# Exploring a nanobody interface with a Tat signal sequence protein

The target is an Alphaproteobacteria protein annotated as a Tat (twin-arginine translocation) pathway signal sequence, possibly shown as a single domain: MMPKFLTAMAVATVTTLGSSAAFAQDGGFGLELNNAREAENGCRMTYVARNGTGTDLSAISFEVAVFDAEDIVSRLLILEFGALTNGRTKVVQFDLADQPCEGISRLLVNSVSECSAAEGEAPDCMAVLNASSRTDIGFGL

The starting binder is a 115-residue nanobody: QLQLVESGGGLVQAGGSMRLSCAASRNIYFFYVGWHRQAPGKQRELVAKIFLDKTDYADSVKGRFTISRDNTKNTVYLQMNSLKVEDTAVYYCAARFEGSTRTYWGQGTQVTVSS

The site lies mostly on target strands, where hydrophobic Leu76, Leu77, Ile78 and Phe94 sit among charged Glu63, Arg75 and Glu80. At the start, the nanobody meets it with Phe30 in the CDR1 loop, Phe51 in CDR2, and Phe97, Glu98, Ser100 and Thr101 in CDR3. Numbering runs sequentially along each chain, without an antibody scheme.

All structures and mutation effects here come from computational prediction rather than measurement. Each trial modifies the current lead, the best design so far.

## Trial 1

What happens when F31Y and F51Y add hydroxyls to two aromatic rings?

Prediction: Binding is expected to stay about the same, so neither mutation is kept. Binder position 31 in CDR1 has no stable target contact either way. Tyr51 only grazes target Arg75, which Phe51 rests against, while binder Phe97 gains contact with target Leu77. These small shifts may offset each other.

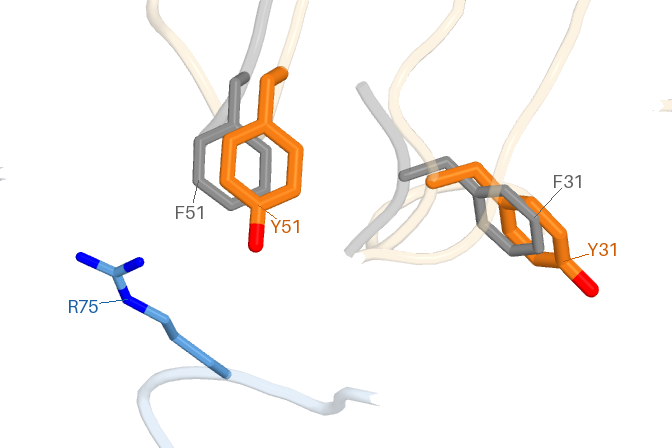
F51Y and F31Y are shown with target Arg75, with old side chains in gray, new ones in orange and target residues in blue. In every panel, a dashed line is a polar contact in that particular model; the discussion ignores those that don't recur across predictions.

## Trial 2

How do the larger, hydrophobic side chains of G99M and S100I affect CDR3?

Prediction: They are predicted to weaken binding greatly, and the starting design stays. Binder Gly99 skims target Ile78, Glu80 and Phe94, while Ser100 touches that isoleucine and hydrogen-bonds to the glutamate. The variant has no reliable docked structure, but crowding and loss of the serine hydroxyl are plausible causes.

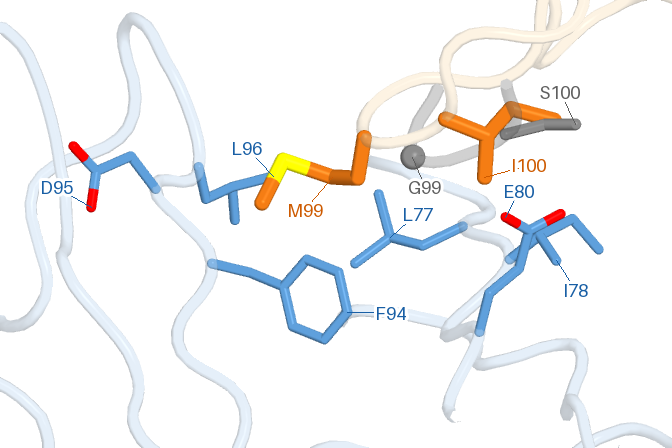
G99M and S100I appear with target residues including Ile78, Glu80 and Phe94.

## Trial 3

What follows from Y32G in CDR1 and G99S in CDR3?

Prediction: Modelled binding is essentially unchanged, and the pair is not retained. Binder position 32 makes no lasting target contact before or after. Ser99 adds a hydrogen bond to the backbone of target Ile78 and lies against Phe94, and binder Phe30 reaches target Val73. Extra contacts do not necessarily make a better design.

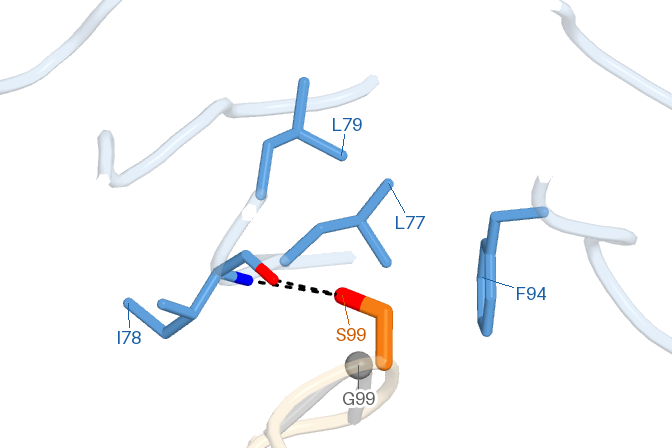
G99S is shown with target Leu77, Ile78, Leu79 and Phe94.

## Trial 4

What do I28V and F31D in CDR1 do alongside T103E in CDR3?

Prediction: This variant is predicted to bind better and becomes the current lead, carrying all three mutations forward. None of these positions touches the target consistently, before or after. Elsewhere, binder Lys54 gains a salt bridge to target Asp98, while binder Phe97 loses contact with target Leu76 and binder Thr101 loses hydrogen bonding to target Glu80. The effect may be indirect; the contacts do not clearly explain it.

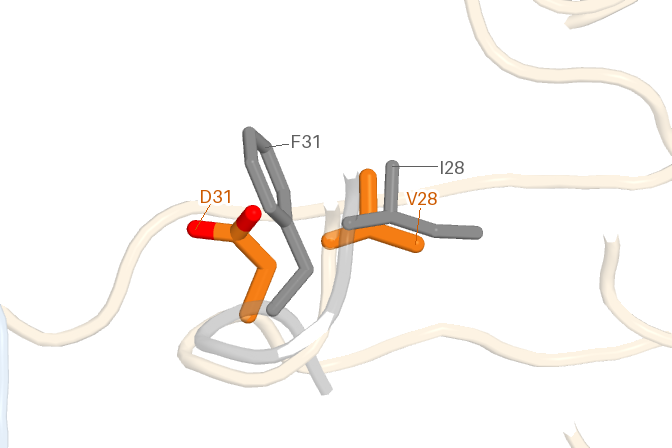
I28V and F31D are shown, with no target residue near enough to draw.

## Trial 5

How does the current lead respond to F30Y, L52I and S100D, one in each binding loop?

Prediction: A large predicted loss rules out the set. In the current lead, Phe30 covers target Val73 through Leu76, Leu52 leans on target Arg75, and Ser100 hydrogen-bonds to target Glu80. The new contacts are uncertain, though binder Asp100 could repel that glutamate.

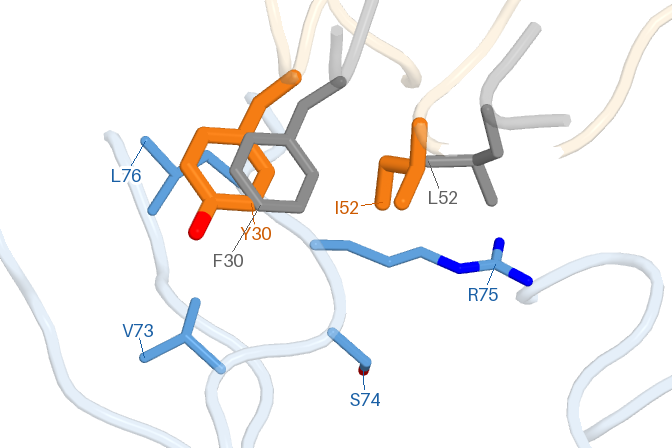
F30Y and L52I appear with target Val73, Ser74, Arg75 and Leu76.

## Trial 6

What if K54Y and E98W exchange two charges for aromatic rings?

Prediction: Binding is predicted to weaken sharply, so the current lead stands. Binder Lys54 pairs with target Asp98. Binder Glu98 forms a salt bridge with target Arg75, touches Leu77 and shares a backbone hydrogen bond with Ile78. The variant cannot be placed reliably, but neither neutral ring can form a salt bridge, which may explain the result.

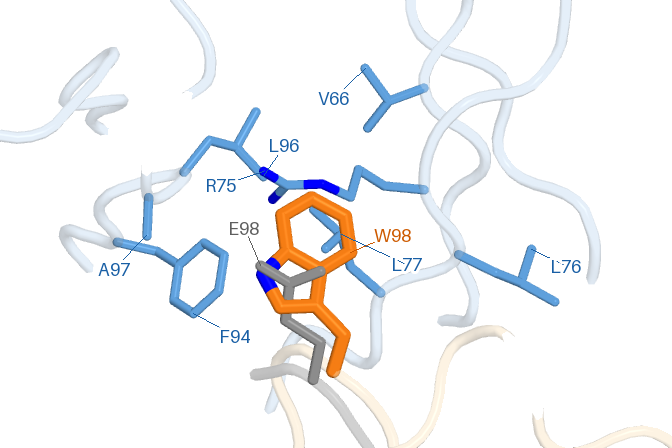
E98W is overlaid on the earlier design's pose, with target residues including Arg75, Leu77 and Phe94.

## Trial 7

What is the effect of L52T in CDR2 with E98N and R102I in CDR3?

Prediction: The variant is predicted to bind far worse and is dropped. No dependable binding arrangement emerges. Binder Asn98 and Ile102 lack the charges that pair with target Arg75 and Glu114, respectively, and Thr52 offers the target arginine less hydrophobic surface than leucine does. Any of these could contribute.

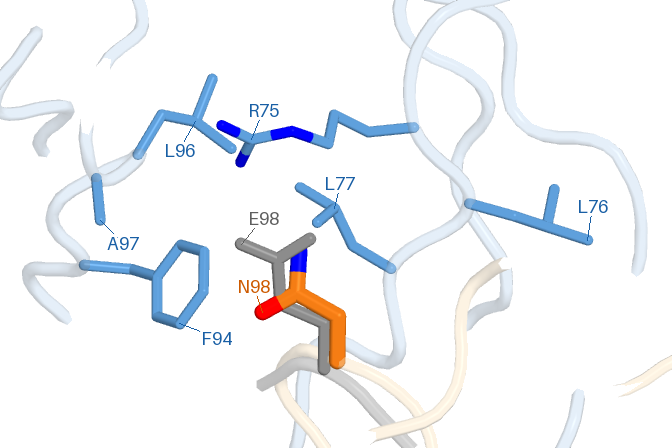
E98N is laid onto the earlier design's pose, with target residues including Arg75, Leu77 and Phe94.

## Trial 8

How do the smaller side chains of F30D, F97I and S100G fare?

Prediction: They bring a large predicted loss and are discarded. Binder Asp30 gains a salt bridge to target Arg75 but gives up the ring's contacts with Val73 and Ser74. Binder Ile97 still meets target Ile78, whereas Gly100 loses serine's packing there and its hydrogen bond to target Glu80.

Binder Phe51 and Glu98 also trade packing against target Arg75 for contacts with Ala97, among other shifts. The new interactions apparently cannot make up for those lost.

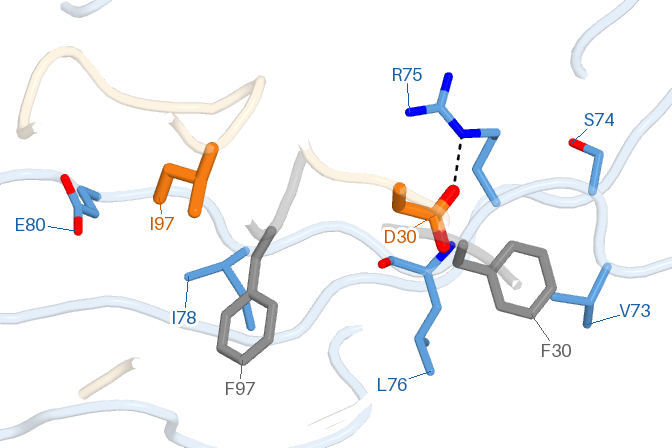
F30D and F97I appear with target residues including Val73, Arg75, Leu76 and Ile78.

## Trial 9

What comes of combining K54H, E98L and S100K?

Prediction: The combination is predicted to weaken binding severely and is not kept. Its contacts cannot be assigned. Binder Lys100 might in principle pair with target Glu80, but any benefit seems outweighed by losing the serine and the residues that form salt bridges with target Asp98 and Arg75.

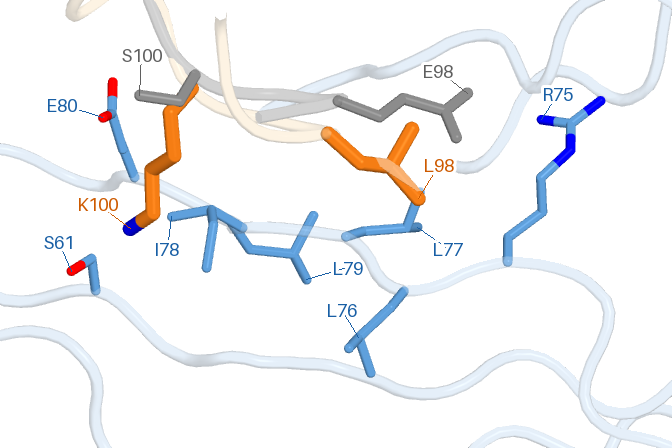
E98L and S100K are overlaid on the earlier design's pose, with target residues including Arg75, Ile78 and Glu80.

## Trial 10

What changes with L52T and S100Y?

Prediction: Modelled binding is far worse, leaving the current lead in place. The variant's position on the target is unresolved. Tyrosine keeps a hydroxyl at binder position 100, but its bulk may not fit where serine meets target Ile78 and Glu80. Reduced packing between binder position 52 and target Arg75 could also matter.

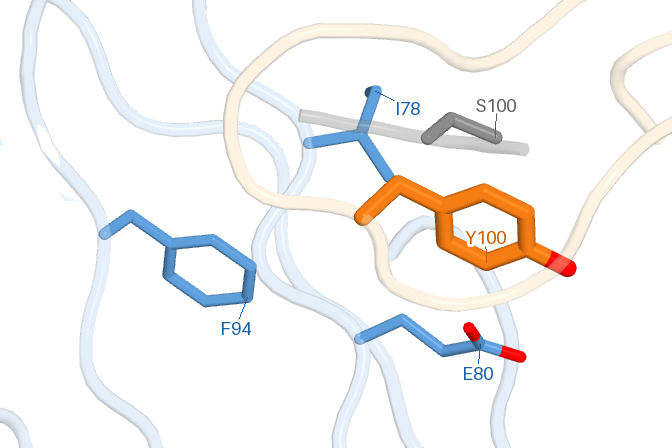
S100Y is shown with target Ile78, Glu80 and Phe94.

## Trial 11

How does CDR3 respond to F97Y, S100K and T101Y?

Prediction: There is a steep predicted loss, and the set is dropped. In the current lead, Phe97 and Ser100 rest against target Ile78, and Thr101 just brushes target Glu80. No trustworthy complex is available for the variant, but the larger side chains may crowd this strand.

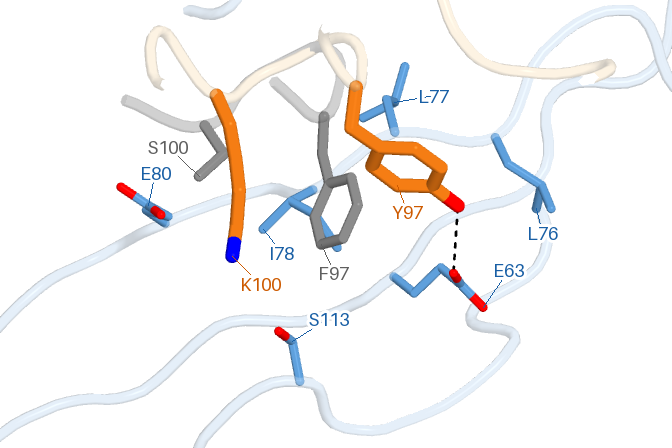
F97Y and S100K appear with target residues including Glu63, Ile78 and Glu80.

## Trial 12

What does the added polarity of F30Y, L52D and G99N do?

Prediction: This design is predicted to bind much worse and is set aside. Its contacts are unclear. Binder Tyr30 and Asp52 may disturb packing around target Arg75, despite the aspartate's complementary charge. Binder Asn99 may be too large near target Ile78 and Phe94, where serine appears tolerated in trial 3.

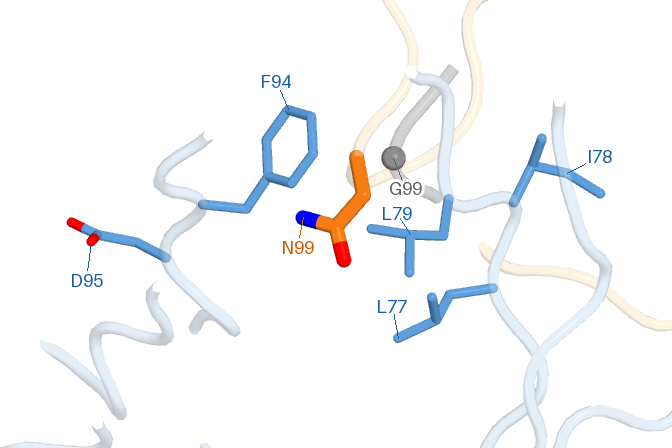
G99N is shown with target residues including Leu77, Ile78 and Phe94.

## Trial 13

What happens with E98R, S100I and T101I together in CDR3?

Prediction: They are predicted to weaken binding greatly, so none carries forward. The variant has no well-defined placement. Reversing the charge at binder position 98 could repel target Arg75, while the isoleucines remove the hydroxyls near target Glu80.

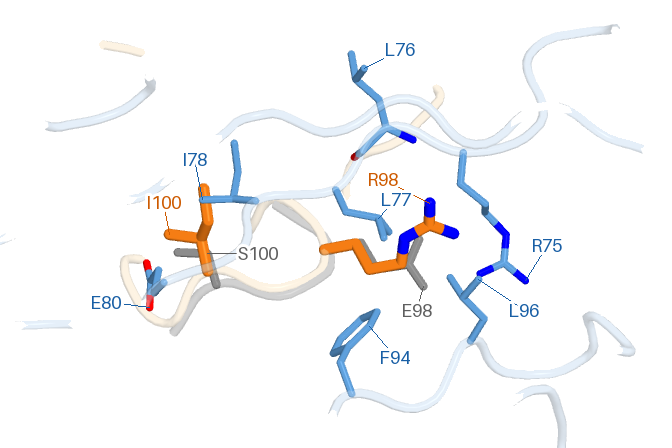
E98R and S100I are laid onto the earlier design's pose, with target residues including Arg75, Ile78 and Glu80.

## Trial 14

How do F30Y in CDR1 and R102K in CDR3 affect binding?

Prediction: The predicted loss is large, although both mutations are conservative, and the current lead stays. Without a reliable complex, the cause is uncertain. The hydroxyl of binder Tyr30 may fit poorly against target Val73 through Leu76, or Lys102 may not reproduce arginine's salt bridge to target Glu114. Every variant containing F30Y fares badly, but none isolates it.

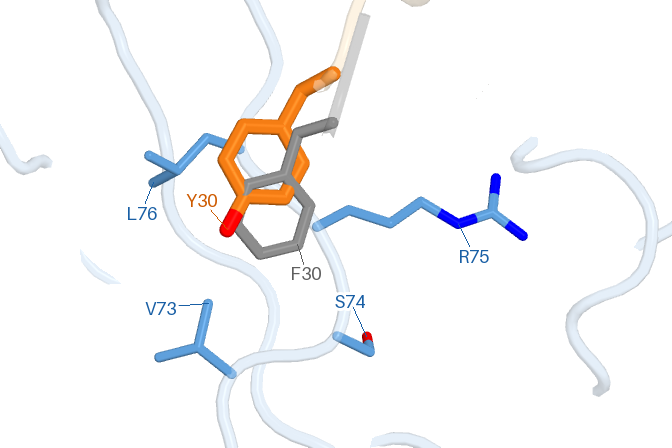
F30Y appears with target Val73, Ser74, Arg75 and Leu76.

## Trial 15

What results from Y29F in CDR1 and F97R in CDR3?

Prediction: The pair is predicted to strengthen binding greatly, and the variant becomes the current lead. Binder position 29 has no stable target contact in either form. Arg97 preserves phenylalanine's packing against target Ile78, adding a salt bridge to Glu63 and a hydrogen bond to the Leu76 backbone. Binder Thr101 regains hydrogen bonding to target Glu80 and packs against it, while binder Arg102 loses its bridge to target Glu114.

Arginine's hydrocarbon stem and charged tip seem well suited to this hydrophobic and acidic patch, though a contribution from Y29F cannot be excluded.

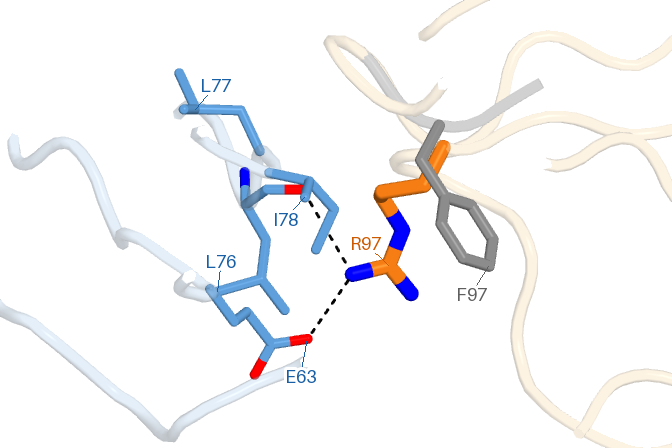
F97R is shown with target Glu63, Leu76, Leu77 and Ile78.

## What this target wants from a binder

The best design overall comes from trial 15, carries I28V, Y29F, F31D, F97R and T103E, and is predicted to bind far better than the start: QLQLVESGGGLVQAGGSMRLSCAASRNVFFDYVGWHRQAPGKQRELVAKIFLDKTDYADSVKGRFTISRDNTKNTVYLQMNSLKVEDTAVYYCAARREGSTREYWGQGTQVTVSS

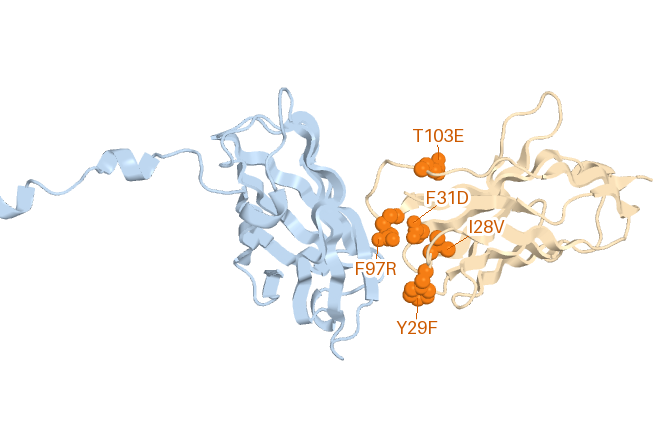
The final complex shows the target in pale blue and the binder in pale orange, with side chains that differ from the start as orange spheres.

The predictions favor a CDR3 that follows the target strand around Ile78 and complements nearby charges. That means arginine at binder position 97 for target Glu63, glutamate at 98 for target Arg75, and small hydroxyl-bearing residues at 100 and 101 for target Glu80. Glycine or serine appears to fit at 99.

In the other loops, they favor phenylalanine at binder position 30 against target Val73 through Leu76, hydrophobic residues at 51 and 52 against target Arg75, and lysine at 54 for target Asp98.

They argue against removing the binder's negative charge at 98, replacing Ser100, adding much bulk at 99 or making position 30 more polar. Because every trial combines mutations, these preferences remain inferences about individual positions.